Nanobody replacements against a DUF4180 domain-containing protein

The target was a DUF4180 domain-containing protein from Spirochaetia.

Target sequence: MRFEIIERQGMSIARVKSHHVLIRDVDTALDLMADAYYQAKTRRLILDADAFDPRFFDLSTRLAGDILQKFVTYSVKLAIVGSFSQVTSKSLRDFIRESNQGTDIFFCNSDDEAVQRLAM

Starting nanobody (VHH), numbered sequentially along the chain: QVQLQESGGGLVQAGGSLRLSCAASGSISSIGFMGWYRQAPGKEREFVAAINSRGGTVYADSVKGRFTISRDNAKNTVYLQMNSLKPEDTAVYYCAVLGFYFGGPGYWGQGTQVTVSS

Every structure and every effect on binding described here was computed by prediction, and none was measured.

Step 1 made the replacement V58→T in the binder's CDR2, which was predicted to weaken binding greatly. V58 had rested against the target's R24 and D53, whereas the threonine variant could not be placed reliably. Threonine is close to valine in shape, with a hydroxyl in place of a methyl group, and the contacts did not explain why so small a change cost so much. The starting design remained the incumbent, the best design so far.

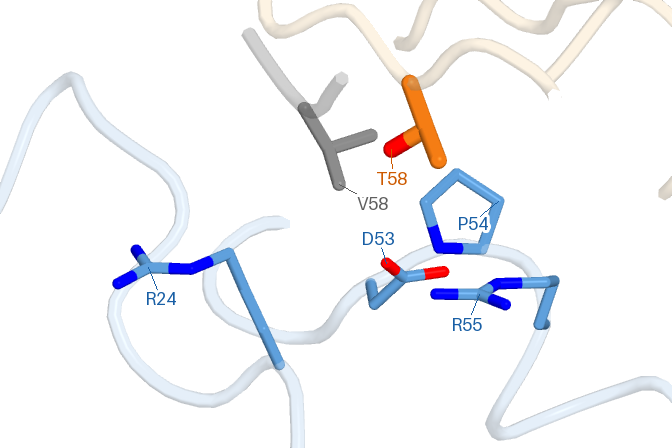
V58→T near target R24, D53, P54 and R55, with the old side chain in gray, the new one in orange and target residues in blue. Each close-up shows one of several predicted models, with close polar atoms joined by dashes; the description keeps to bonds found in a majority of the models.

Step 2 tried R54→S, also in CDR2, and predicted binding was essentially unchanged. The arginine had formed salt bridges with target D48 and D50, while serine only grazed target H19. Elsewhere, binder F33 lost its packing on D50, and binder K64 no longer sat near the like charge of target R24. The salt bridges may have contributed little, or relief of that repulsion may have offset their loss. The replacement was not kept.

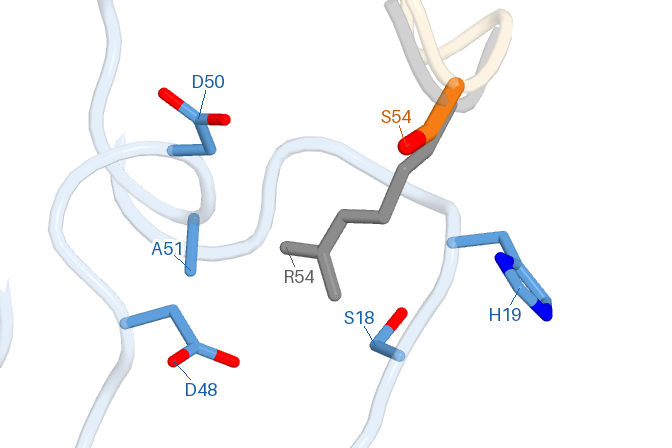
R54→S beside target H19, D48 and D50.

In step 3, F33→V in CDR1 was predicted to weaken binding sharply. The phenylalanine ring had lain against target V21, D50 and P54, and without it no dependable complex emerged. Valine is also hydrophobic, but was probably too short to span that surface. The incumbent kept F33.

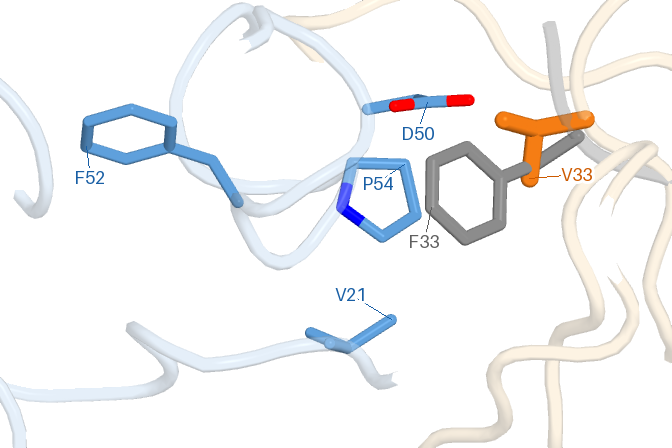
F33→V laid onto the earlier design's pose, with target V21, D50, F52 and P54.

Step 4 combined F33→P with F102→Y and G103→R in CDR3. A large weakening of binding was predicted, and the set was dropped. The variant's position on the target was uncertain. Proline removed the same ring as in step 3, which might have been damaging enough. However, binder F102 had brushed target T88 and S89, and binder G103 had lain lightly against target F57, D58, L59, S89 and L92, so either of their replacements could have contributed.

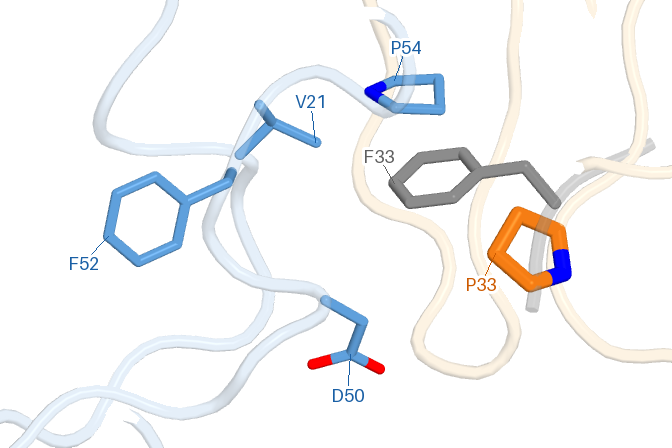
F33→P laid onto the earlier design's pose, facing target V21, D50, F52 and P54.

Y101→G in CDR3, tested in step 5, was predicted to weaken binding severely. The tyrosine had packed against target S83 and Q86, while its backbone hydrogen-bonded to target T88. The glycine variant found no clear binding position. Glycine can make the same backbone bonds in principle, so the likely costs were lost side-chain packing and a floppier loop. The incumbent was unchanged.

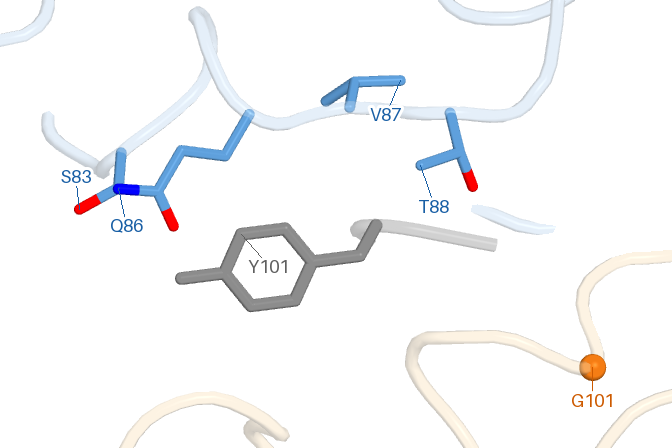
Y101→G laid onto the earlier design's pose, alongside target S83, Q86, V87 and T88.

Step 6 introduced F100→Y in CDR3 and was predicted to strengthen binding. The phenylalanine had nestled among target A49, F57, G82, S83 and F84. Tyrosine preserved all of that packing and added a hydrogen bond to the backbone of S83. The site appeared to suit an aromatic ring with a polar tip that could reach the target's main chain. This variant became the incumbent.

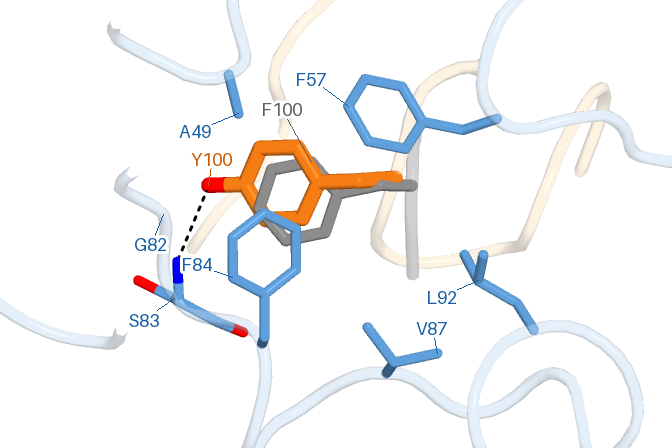
F100→Y among target A49, F57, G82, S83 and F84.

Step 7 paired G103→W with G104→R in CDR3, and the prediction was for much weaker binding. Both glycines had made only glancing contact with target F57 and D58, with G103 also near L59, S89 and L92. The variant gave no trustworthy arrangement. Large side chains may have crowded the target or prevented a bend that glycine allows, though the two effects could not be separated. Neither replacement was retained.

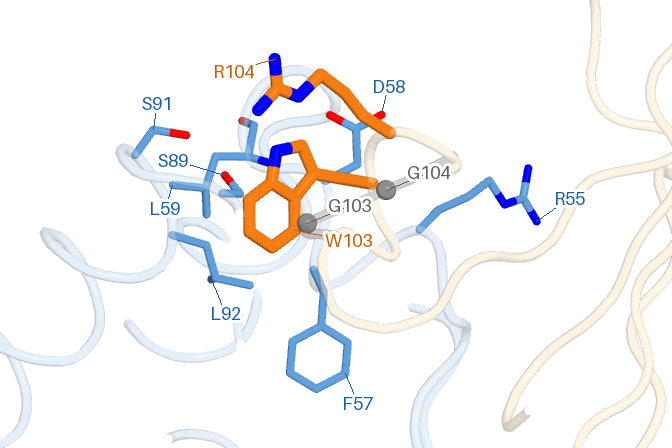
G103→W and G104→R laid onto the earlier design's pose, near target F57, D58, L59, S89 and L92.

Step 8 brought together R54→W in CDR2 with L98→F and F102→L in CDR3, a set predicted to weaken binding heavily. In the incumbent, R54 paired with target D48 and D50, L98 leaned on target P54, and F102 skimmed target T88 and S89. No new contacts could be read with confidence. Step 2 suggested that losing the salt bridges was not sufficient explanation. Added bulk at binder position 54 or 98 was a possible cause, as was the missing ring at 102. The incumbent stood.

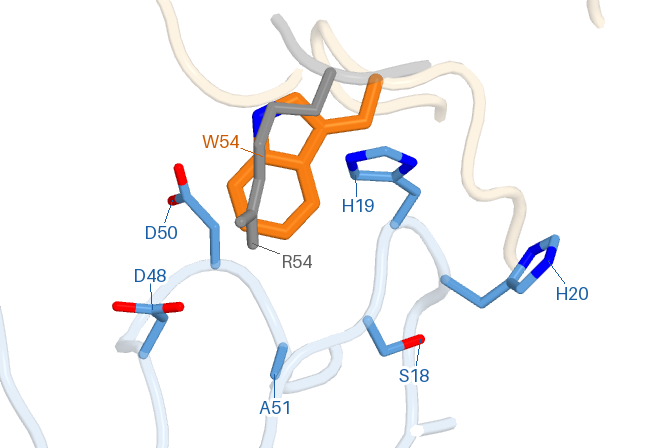
R54→W near target H19, H20, D48 and D50.

In step 9, R54→H and Y101→L together were predicted to strengthen binding. Histidine gave up the salt bridges to target D48 and D50 and packed against target H19. At binder position 101, tyrosine had been resting on target Q86 and T88; leucine rested on S83 and Q86 and kept the backbone hydrogen bonds to T88. Read with step 5, this suggested that the position needed a side chain for packing but not an aromatic one. The gain could not be assigned to either replacement alone, and both passed into the new incumbent.

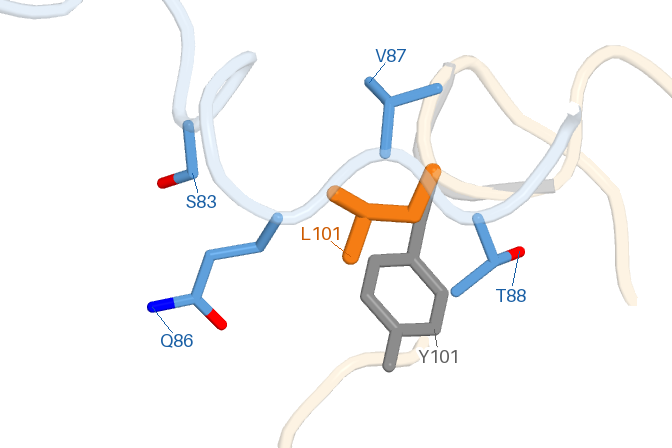
Y101→L against target S83, Q86, V87 and T88.

Step 10 tested G104→D in CDR3, which was predicted to weaken binding by a wide margin. The glycine had lain at the edge of target F57 and D58, and the aspartate variant did not settle into a convincing complex. Repulsion from D58 was conceivable, but the positive arginine had also fared badly here as part of step 7. A need for glycine's small size or backbone freedom would fit both results. G104 stayed.

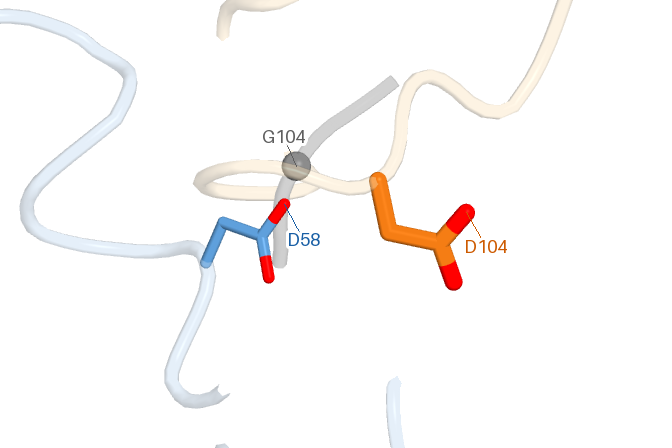
G104→D laid onto the earlier design's pose, next to target D58.

Step 11, Y100→D in CDR3, was predicted to weaken binding drastically. Tyrosine had filled the site formed by target A49, F57, G82, S83 and F84 and bonded to the S83 backbone. With aspartate, the binder's placement became doubtful. A short, charged side chain was probably a poor match for this largely nonpolar site, and it was not adopted.

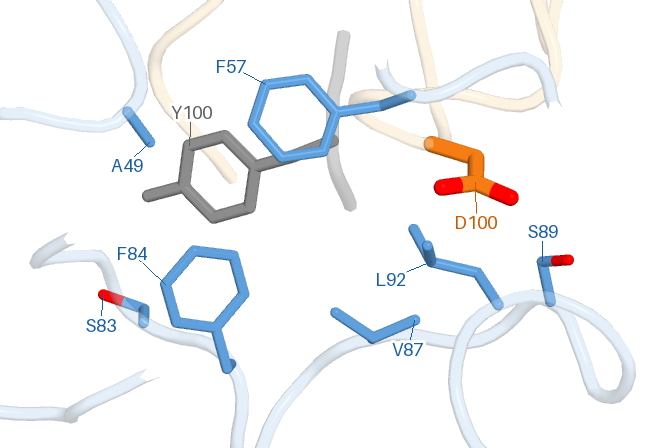
Y100→D laid onto the earlier design's pose, among target A49, F57, S83 and F84.

With Y100→L in step 12, binding was again predicted to weaken greatly. Leucine still packed on target F57, G82, S83 and F84 and also reached V87, but it lost A49 and the hydrogen bond to S83. Since the original phenylalanine had managed without that bond, the size and flat shape of the ring seemed to matter beyond hydrophobicity alone. The incumbent retained Y100.

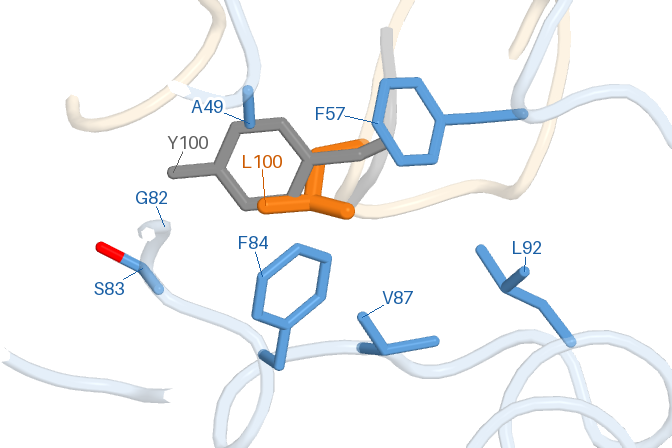
Y100→L among target A49, F57, G82, S83, F84 and V87.

Step 13 returned to CDR2 with V58→Y, and a steep weakening of binding was predicted. Valine had packed on target R24 and D53, whereas the tyrosine variant had no well-defined position. The ring may have been too large, although bulk could not account for step 1, so the position seemed sensitive to more than size. Valine remained.

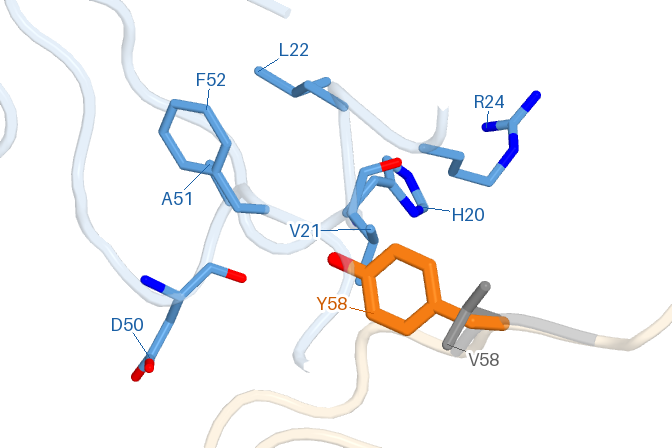
V58→Y laid onto the earlier design's pose, near target H20, V21, L22 and R24.

Step 14 made the neighbouring CDR2 replacement T57→I, which was predicted to strengthen binding. Threonine and isoleucine alike made only marginal contact with target V21, and the differences lay elsewhere. Binder V58 gained packing on V21, and binder K64 was no longer close to target R24. Meanwhile, binder N52 lost its hydrogen bond to the backbone of target D50, and binder H54 lost its packing on target H19. The loop may have seated itself differently, but these mixed changes gave no clear explanation. The variant took over as incumbent.

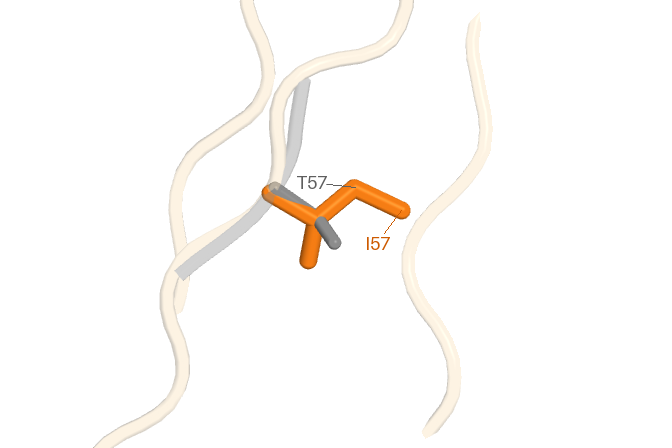
T57→I, with no target residue close enough to be drawn.

Step 15 combined N52→H and V58→T in CDR2 with L98→I in CDR3, and this set was predicted to strengthen binding. Asparagine had been only just touching target D50, while histidine packed against it and formed a hydrogen bond. Valine had packed on target V21 and D53; threonine gave up V21 but both packed on D53 and hydrogen-bonded to it. Isoleucine lay on target P54 as leucine had. Hydrogen-bond donors plausibly suited the two aspartates, though no single replacement could be credited. V58→T had been very costly alone in step 1, so its effect apparently depended on the surrounding residues. All three were carried forward.

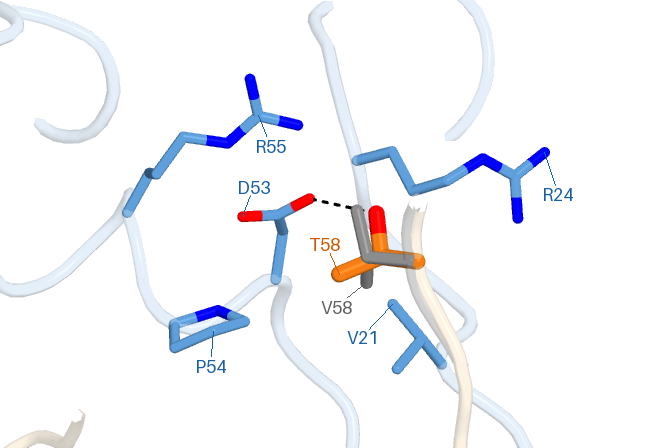
V58→T beside target V21, R24, D53, P54 and R55.

Step 16 made Y100→W, L101→N and G103→Y in CDR3, which were predicted to weaken binding profoundly. No credible complex was obtained. Tryptophan might have overfilled the tyrosine's site by target F57 and F84, asparagine offered less nonpolar surface than leucine to target S83 and Q86, and tyrosine added bulk where glycine had just cleared target F57, D58, S89 and L92. Any of these could have been responsible, and the incumbent was left as it was.

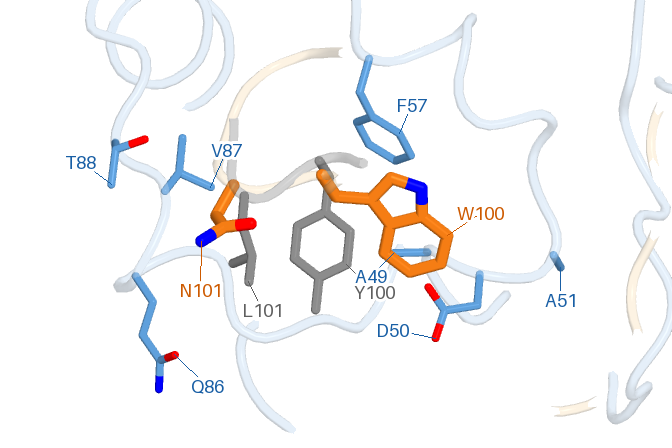
Y100→W and L101→N laid onto the earlier design's pose, near target A49, F57, Q86, V87 and T88.

The best design overall was the incumbent from step 15, carrying N52→H, R54→H, T57→I, V58→T, L98→I, F100→Y and Y101→L. Its interface was modelled with confidence, and it was predicted to bind far more strongly than the starting nanobody.

Final sequence: QVQLQESGGGLVQAGGSLRLSCAASGSISSIGFMGWYRQAPGKEREFVAAIHSHGGITYADSVKGRFTISRDNAKNTVYLQMNSLKPEDTAVYYCAVIGYLFGGPGYWGQGTQVTVSS

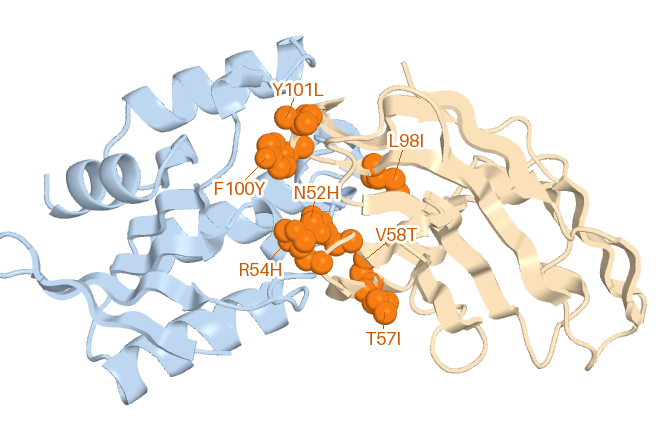
The whole final complex, with the target in pale blue, the binder in pale orange and side chains that differ from the start as orange spheres.

In CDR3, the predictions favored an aromatic ring at binder position 100, set among target A49, F57, G82, S83 and F84, with tyrosine preferred and able to bond to the S83 backbone. Next to it, they favored a packing side chain such as leucine at 101, lying on target S83 and Q86 while its backbone paired with T88. Target P54, in a helix, was covered by binder F33 and the aliphatic I98, with F33 also reaching target V21 and framework F47 resting on target R55.

In CDR2, the favored combination placed the hydrogen-bonding side chains H52 and T58 against target D50 and D53, alongside I57, while binder G56 made a backbone hydrogen bond with target H19. Salt bridges from binder position 54 appeared dispensable. The predictions argued against shrinking binder F33, putting leucine or aspartate at 100, stripping the side chain from 101, placing tyrosine at 58, or using threonine there in the starting background. They also favored keeping G103 and G104, although position 103 was only ever changed together with others.